# Nanobody substitutions at the surface of a VRR-NUC domain-containing protein

## The starting interface

The starting design was a 116-residue nanobody (VHH) directed against a VRR-NUC domain-containing protein from Eubacteriales. All structures and binding outcomes described here were predicted by computation, and none came from an assay.

Target sequence: MRENVIERALRDAIKKQGGWCLKFVSPGTAGVPDRICLLPGGVIAFAELKAPGKHIKDGSLQEFWGKELDRMDFHWCEINTTEDAKALARYLGNLSRLRTGKEVSRRE

Starting nanobody: QVQLVESGGGLVQPGGRLRLSCAASGFDFSKYFVQWYRQSPGTERELVAAISKSGSSADYGDSVKGRFTISRDNAKTTVYLEMNSLKPEDTATYYCSAYRRYNEYWGRGTQVTVSS

Modelled complex:
Amino acid sequence: MRENVIERALRDAIKKQGGWCLKFVSPGTAGVPDRICLLPGGVIAFAELKAPGKHIKDGSLQEFWGKELDRMDFHWCEINTTEDAKALARYLGNLSRLRTGKEVSRRE
Amino acid sequence: QVQLVESGGGLVQPGGRLRLSCAASGFDFSKYFVQWYRQSPGTERELVAAISKSGSSADYGDSVKGRFTISRDNAKTTVYLEMNSLKPEDTATYYCSAYRRYNEYWGRGTQVTVSS
């Protein structure tokens, strides 16, 4: 499974939840996560995409930013499969509906 | 290995109160966002409250705002749901869920019945 298949799965799943999954770029700052997910109600999450069998390397800038986002109480994920992407989107969608006062419904 | 065990459910009269607990083991609890869901027969599972990893922020569904309070004690690896002014509509099985990096763990649930 290639990383771009996972990226599309995440984008599509977030859109089904009423959000946007965008490329995250910070010029002059290396190692920031690949994607930022935005959903109604001020819901935000960062995602690092990796092909199956590949992981964020110890000591990398990607690891540093993941730990910093965790420390600051942000949602942050390493996404390795399309199922990871769907699980993240489901969770964020539930939180978005909770914050906006919409009734919870099953969405896939 | 991983466990979430809810307790504190029961039968209570309308206007009553209950405190649910969710005891966690087998994982690094402090790294997980935690939620309470509920489900009545014939309905879909409903998210009712969510709490951040540190416990610094919480969110509530409109139907429970002002009546329910979610809290956590990371040292005791436990999340609580304080339920006040209970209504018959609050009758459901209540589930604790922990979420991090697409991992989602669920408890088996505890029954809350609000009946006169």
């Amino acid at each position: 499974m290639r990383e771009n298949v996972i990226e599309r799965a995440l984008r599509d799943a977030i859109k089904k939840q009423g959000g946007w999954c965008l490329k995250f770029v910070s010029p002059g700052t290396a190692g920031v996560p690949d994607r930022i997910c935005l959903l109604p109600g001020g819901v935000i999450a960062f995602a690092e995409l990796k092909a199956p069998g590949k992981h964020i390397k110890d000591g990398s800038l990607q690891e540093f930013w993941g730990k910093e986002l965790d420390r600051m109480d942000f949602h942050w994920c390493e996404i390795n499969t399309t199922e990871d992407a769907k699980a993240l989107a489901r969770y964020l969608g539930n939180l978005s509906r909770l914050r906006t006062g919409k009734e919870v419904s099953r969405r896939e | 290995q991983v466990q979430l065990v809810e307790s504190g459910g029961g039968l209570v009269q309308p206007g009553g109160r209950l405190r649910l607990s969710c005891a966690a083991s087998g994982f690094d609890f402090s790294k997980y966002f935690v939620q309470w869901y509920r489900q009545s027969p014939g309905t879909e599972r409903e998210l009712v409250a969510a709490i951040s990893k540190s416990g610094s922020s919480a969110d509530y569904g409109d139907s429970v705002k002002g009546r329910f309070t979610i809290s956590r004690d990371n040292a005791k690896t436990t999340v609580y749901l304080e339920m006040n002014s209970l209504k018959p509509e609050d009758t459901a099985t209540y589930y604790c869920s922990a979420y991090r990096r697409y991992n989602e763990y669920w408890g088996r649930g505890t029954q809350v019945t609000v009946s006169s």

Residues are numbered sequentially along each chain, without an antibody numbering scheme.

The nanobody lay across a short strand, the loop preceding it and the neighbouring helices. In CDR2, S52, S54 and S56 hydrogen-bonded to target D73, while K53 and D59 formed salt bridges with target D70 and R99, respectively. In CDR1, F33 rested on target H75, and Q35 hydrogen-bonded to target Y91. Framework residue L47 lay against target N94 and L98. From CDR3, Y99 met target L88 and Y91, R100 paired with target D70, R101 ran along target W76 and C77, and Y102 touched target D84.

In each round, substitutions were made in the nanobody and compared with the current lead, meaning the best design up to that point.

## CDR1 and target H75

Round 1 tested F33→Y, which was predicted to be deleterious. The ring stayed against target H75, and the added hydroxyl brought hydrogen bonding to the backbone of target F74 and H75. A buried hydroxyl must give up its interactions with water, and the new bonds may not have repaid that cost.

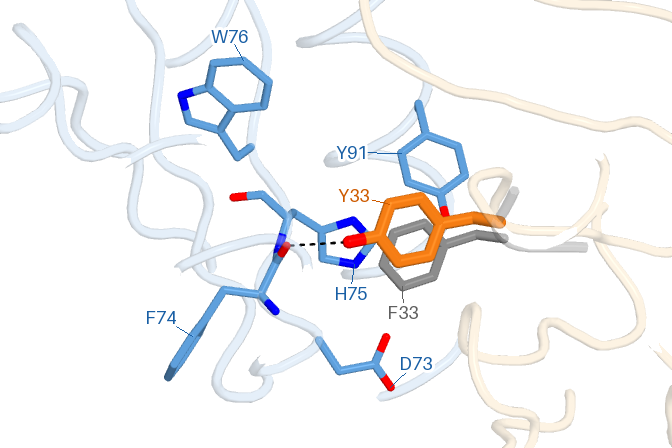
F33→Y near target F74 and H75, with the old side chain in gray, the new one in orange and target residues in blue. The close-ups each come from a single predicted structure, whose polar contacts are dashed; the description keeps to bonds found in a majority of the models.

In round 2, F33→L + S54→P reduced predicted binding. Leucine kept the contact with target H75 and also reached target Y91. Proline still touched target D73 but, having neither a hydroxyl nor a backbone NH, lost the hydrogen bond that serine had made. That loss was a plausible cause, although the two substitutions could not be separated.

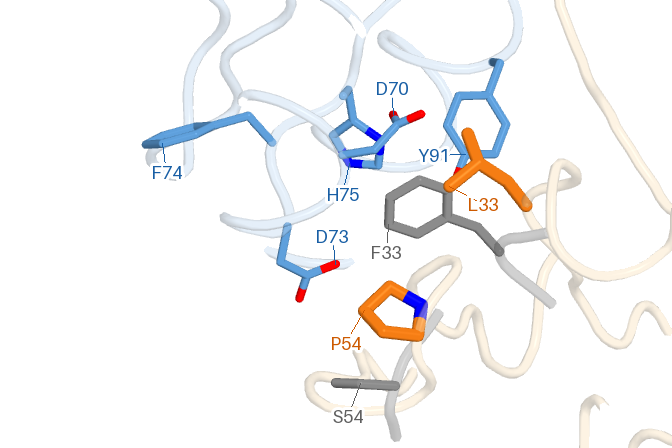
F33→L + S54→P, shown with target D73, H75 and Y91.

F33→W, in round 3, was predicted to be deleterious. Tryptophan leaned on target H75 as phenylalanine had and found no additional partner. The contacts did not explain the decline, though the larger ring may have fitted the space less well.

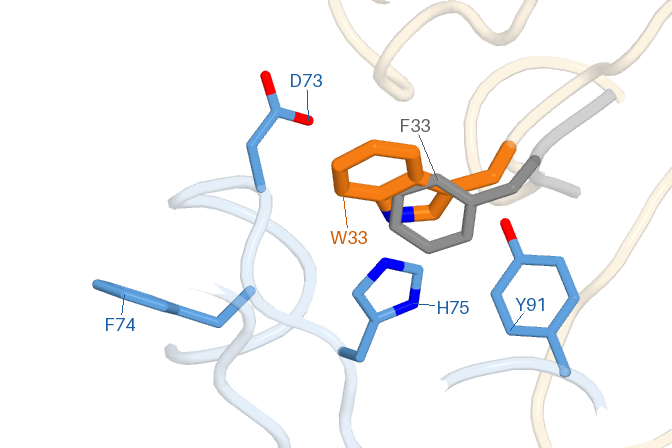
F33→W beside target F74, H75 and Y91.

Round 4 combined F33→L + R101→F, and predicted binding was reduced. L33 again touched target H75 and Y91, while F101 lay along target W76 and C77 as arginine had. The pair removed an aromatic ring from CDR1 and a positive charge from CDR3, and either could have been responsible.

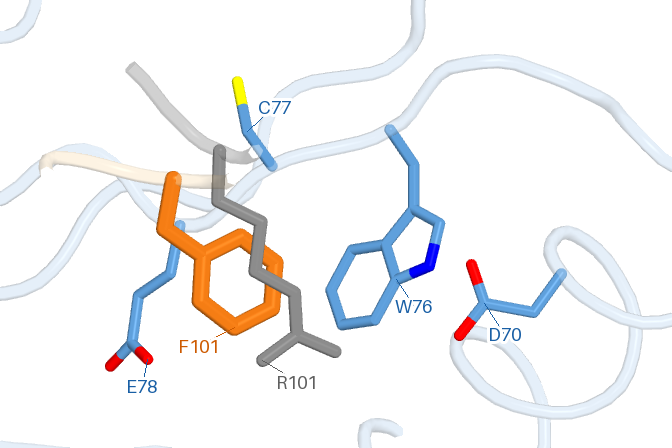
R101→F alongside target W76, C77 and E78.

## Target Y91 and the D70–H75 segment

With Q35→N + Y99→S in round 5, predicted binding was greatly reduced. Asparagine preserved the hydrogen bond to target Y91 but no longer packed against it. Serine lost the contact with target L88 and only grazed Y91, and elsewhere nanobody S56 lost its bond to target D73. Shortening both side chains probably left a hydrophobic part of the helix poorly covered.

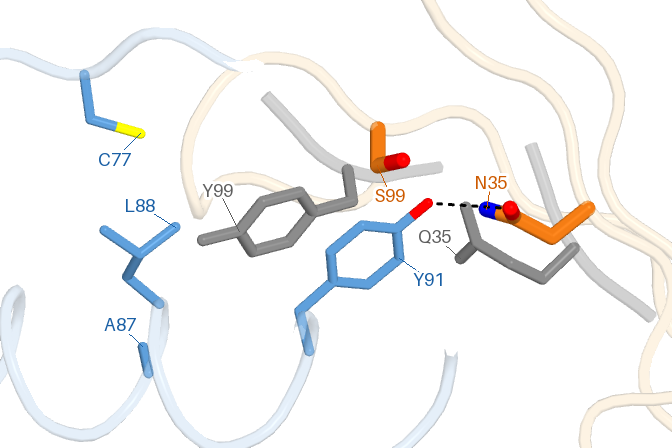
Q35→N + Y99→S facing target A87, L88 and Y91.

Round 6 introduced F33→I + G55→E, a pair predicted to be deleterious. Isoleucine touched target H75 and Y91, and nanobody Y99 gained a contact with H75. Position 55 had no persistent partner as either glycine or glutamate. The penalty might have come from losing the flat ring at 33, from stiffening CDR2, or from adding negative charge to a loop that bound an aspartate.

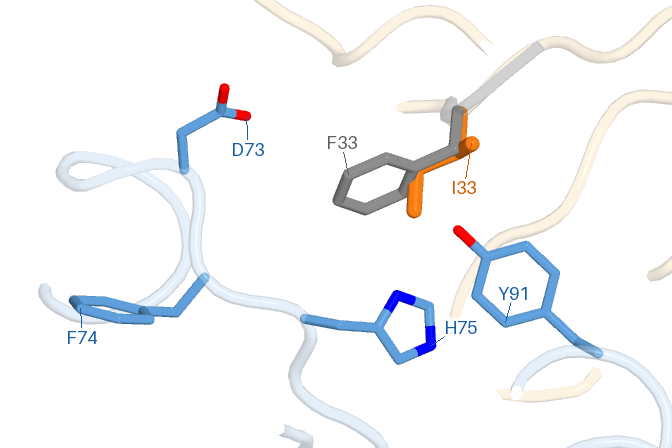
F33→I with target F74, H75 and Y91.

In round 7, K53→Y + D59→Y was predicted to be strongly deleterious. In the current lead, K53 had formed a salt bridge with target D70 and hydrogen bonds around D70, D73 and F74, while D59 had paired with target R99. Both charges gave way to bulky rings. The variant could not be placed reliably on the target, so its contacts could not be interpreted or either substitution singled out.

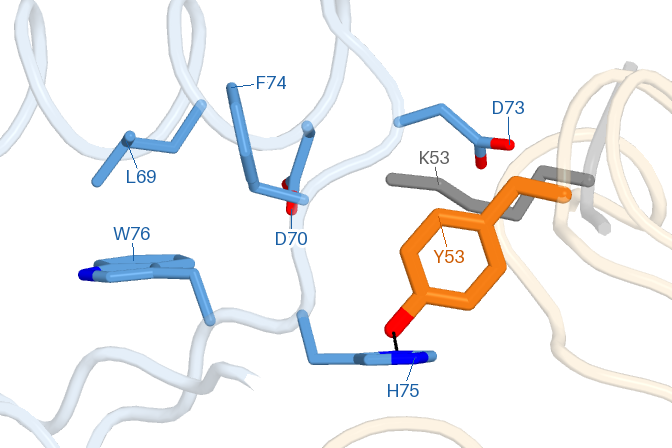
K53→Y in the region of target D70, D73 and F74.

## CDR3 along the target strand and helix

R101→I, in round 8, greatly reduced predicted binding. Arginine had lain against target W76 and C77, whereas isoleucine reached only C77. A nonpolar, β-branched side chain may have been poorly suited to this strand, which carried polar backbone groups and the acidic E78.

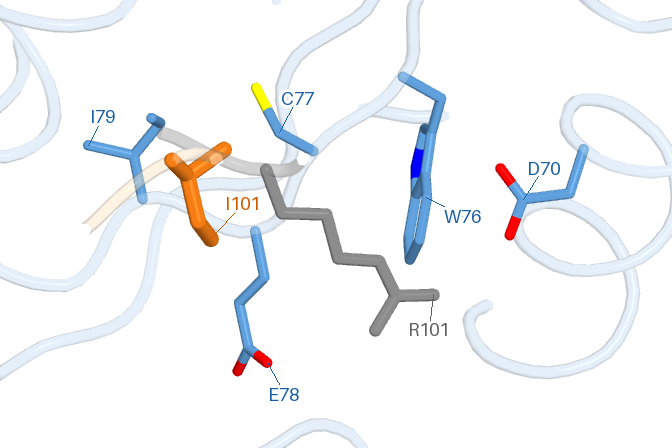
R101→I next to target W76, C77 and E78.

Round 9 tested R101→N, which was predicted to be neutral. Asparagine also touched only target C77, so losing W76 could not by itself account for the isoleucine result. The comparison suggested that position 101 needed neither length nor charge, and that polarity or shape mattered more. The starting design remained the current lead.

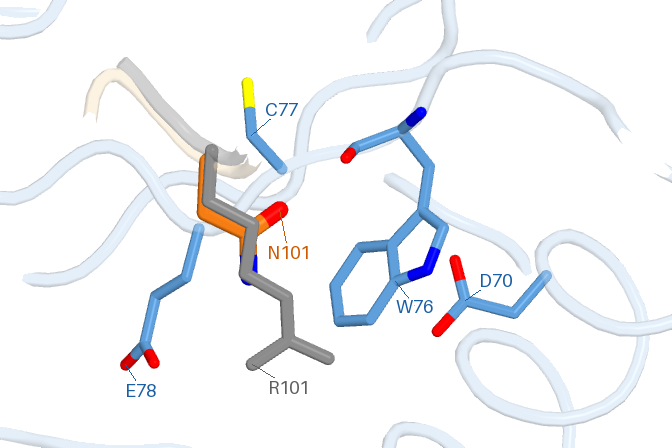
R101→N next to target W76, C77 and E78.

In round 10, Y99→F was predicted to be beneficial, and it was carried forward. Phenylalanine covered target L88 and Y91 just as tyrosine had. The tyrosine hydroxyl had shown no hydrogen bond to the target, so removing it probably spared the cost of burying a polar group against a hydrophobic surface.

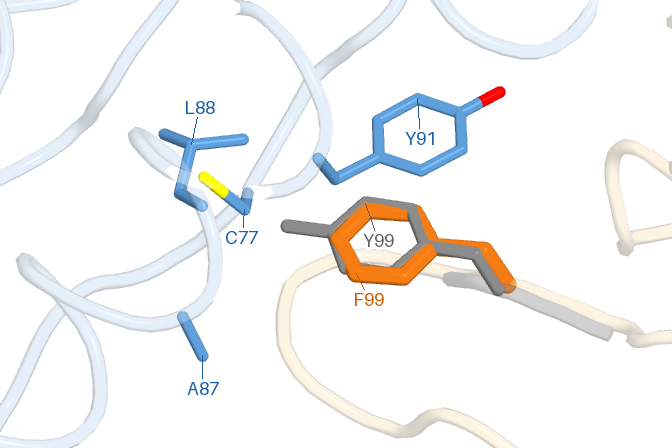
Y99→F against target A87, L88 and Y91.

## Around target D73 and the L88–R99 helix

Predicted binding was improved by K53→P in round 11. Lysine had formed a salt bridge with target D70 and hydrogen bonds to the D70 backbone and to D73, whereas proline simply rested against D73. The contacts alone did not explain the gain. Proline may have held CDR2 in a shape suited to binding, while an exposed, flexible lysine may have contributed little. The current lead now carried Y99→F + K53→P.

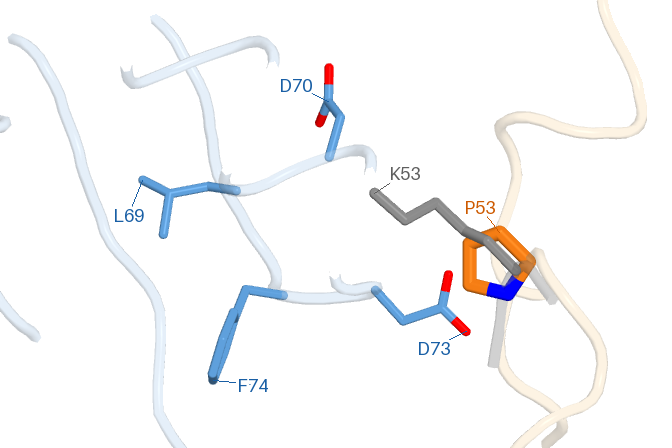
K53→P beside target D70, D73 and F74.

Round 12 made the reversion F99→Y, and predicted binding was reduced. Both rings contacted target L88 and Y91. The preference for phenylalanine thus held with either lysine or proline at position 53, consistent with the hydroxyl being a liability here.

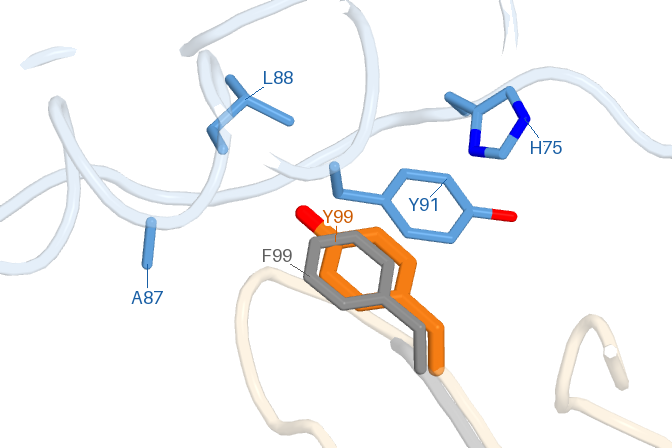
F99→Y against target A87, L88 and Y91.

S56→G, in round 13, left predicted binding essentially unchanged and was not retained. Serine had hydrogen-bonded to target D73, while glycine made no lasting contact. The bond appeared dispensable, perhaps because nanobody S52 and S54 were also available to the same carboxylate.

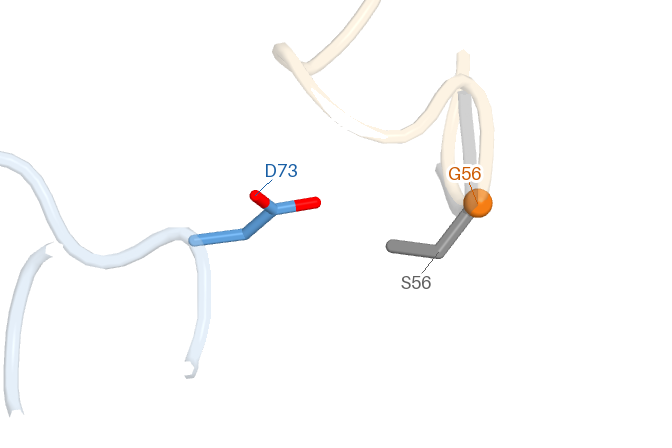
S56→G near target D73.

In round 14, S54→R + F99→L was predicted to be strongly deleterious. Arginine kept the backbone hydrogen bond to target D73 but lost the one from the serine side chain, instead lying against D73 and target R71 and bonding to the R71 backbone. Leucine touched target Y91 but no longer L88. Elsewhere, nanobody D59 gained contact with target L95, and R101 lost a salt bridge that it made with target D70 in the current lead. Thinner hydrophobic coverage and the proximity of like charges could both have contributed.

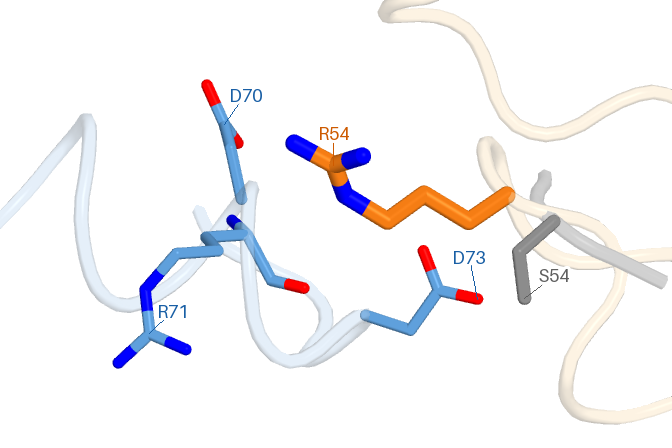
S54→R with target D70, R71 and D73.

Round 15 paired S56→H + D59→Q, which reduced predicted binding. Histidine did not maintain the bond to target D73, and glutamine replaced the salt bridge to target R99 with a hydrogen bond. Nanobody L47 gained contact with target L95, while F33 lost contact with target F74. Since glycine had been tolerated at 56, the missing charge at 59 was a reasonable suspect, but a penalty from the bulkier histidine could not be excluded.

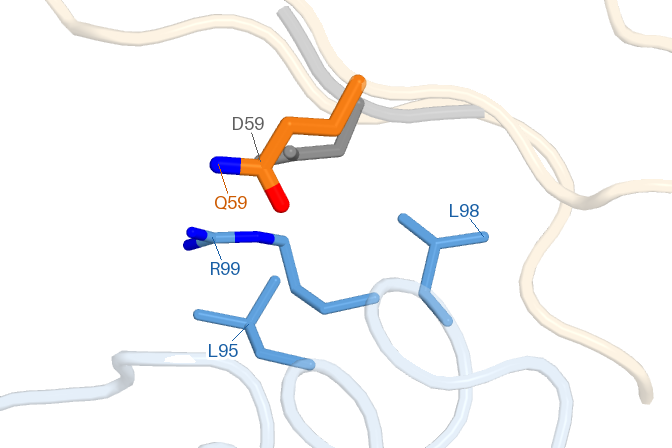
D59→Q facing target L95, L98 and R99.

## CDR1 and CDR3 across target F74–D84

F33→Y was tested on the current lead in round 16 and was predicted to be deleterious. Phenylalanine had contacted both F74 and H75 of the target. Tyrosine hydrogen-bonded to the backbone of D73 and H75 but packed only against H75, suggesting an unfavorable trade of nonpolar contact for polar bonds.

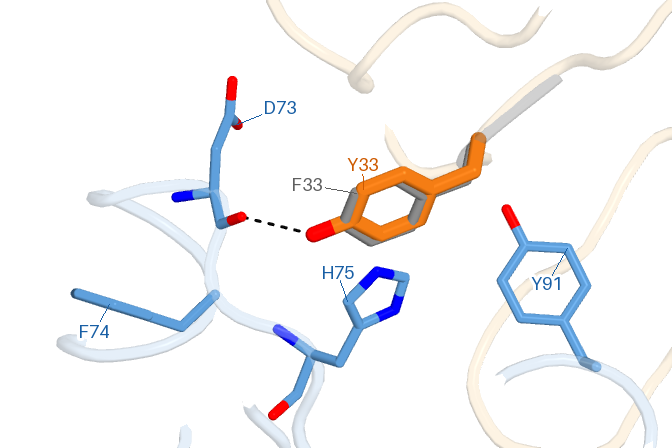
F33→Y beside target D73, F74 and H75.

In round 17, R101→N + Y102→A improved predicted binding, and both substitutions were carried forward. Asparagine gave up the salt bridge to target D70 and the contact with W76, but lay against C77 and E78 and hydrogen-bonded to the E78 backbone. Alanine still touched target D84. Nanobody F99 gained contact with target A87, while Q35 lost its hydrogen bond to target Y91.

The smaller side chains may have let CDR3 settle closer to the target. R101→N alone had been neutral, which hinted at a role for Y102→A or for the combination. That test had used an earlier lead, however, and alanine was never tried alone.

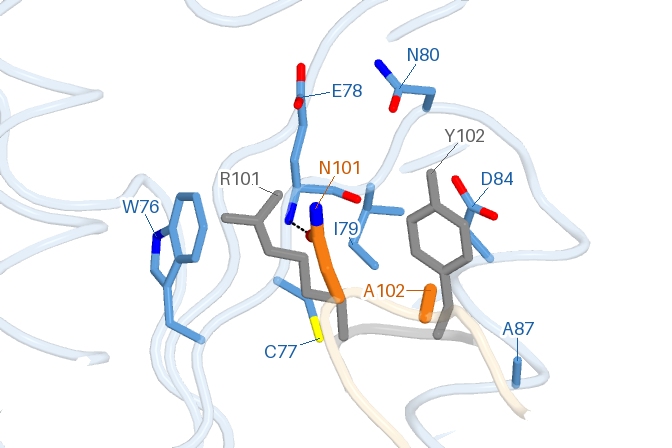
R101→N + Y102→A with target C77, E78, D84 and A87.

Round 18 applied F33→Y to this new lead, and predicted binding was reduced. Tyrosine hydrogen-bonded to the backbone of target D73, F74 and H75 and stayed against H75. It lost the packing with F74, and nanobody P53 lost its contact with D73. As in the earlier backgrounds, the added hydrogen bonds apparently did not offset the cost of accommodating the hydroxyl.

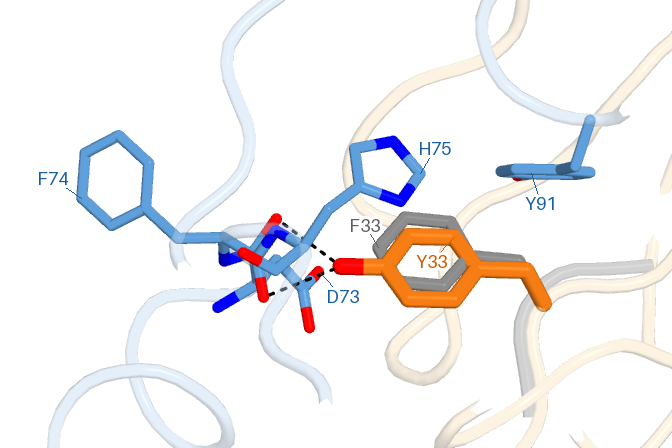
F33→Y with target D73, F74, H75 and Y91.

## The resulting interface

The best design overall was the round 17 lead, carrying K53→P + Y99→F + R101→N + Y102→A. Its predicted binding was greatly improved over the starting design, and its interface was modelled with confidence.

Final nanobody: QVQLVESGGGLVQPGGRLRLSCAASGFDFSKYFVQWYRQSPGTERELVAAISPSGSSADYGDSVKGRFTISRDNAKTTVYLEMNSLKPEDTATYYCSAFRNANEYWGRGTQVTVSS

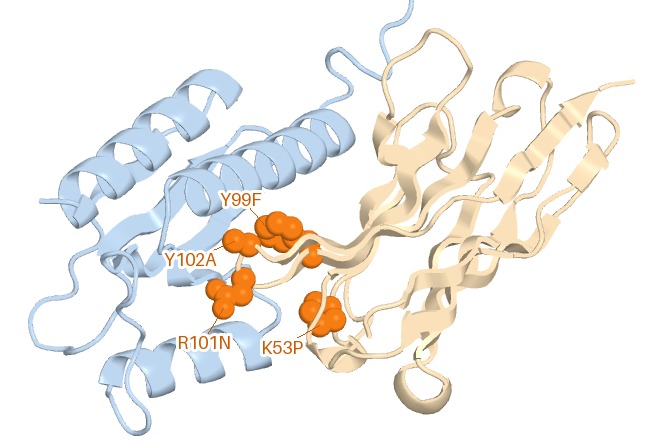
The whole final complex, with the target in pale blue, the nanobody in pale orange and side chains that differ from the start as orange spheres.

## What the predictions favored against this target

The predictions favored phenylalanine at nanobody position 99, over target A87, L88 and Y91, and at position 33, against target F74 and H75. Tyrosine was disfavored at both, as was tryptophan at 33. Smaller side chains at either position fared poorly, although they were tested only alongside other substitutions.

Around target D73, the favored arrangement was small hydrogen-bond donors at nanobody positions 52 and 54 with proline between them, while the serine at 56 was dispensable. Along the target strand, a short polar side chain at 101 with alanine at 102 did best, and isoleucine at 101 was strongly disfavored.

Salt bridges joined nanobody D59, R100 and E104 to target R99, D70 and R90, respectively, and nanobody Q35, Y37 and L47 met target Y91, N94 and L98. None of these was tested in isolation, though both variants that removed the charge at 59 had reduced predicted binding. Overall, the predictions favored closely fitting nonpolar rings and compact loop residues, and argued against adding bulk or hydroxyl groups merely to gain contacts.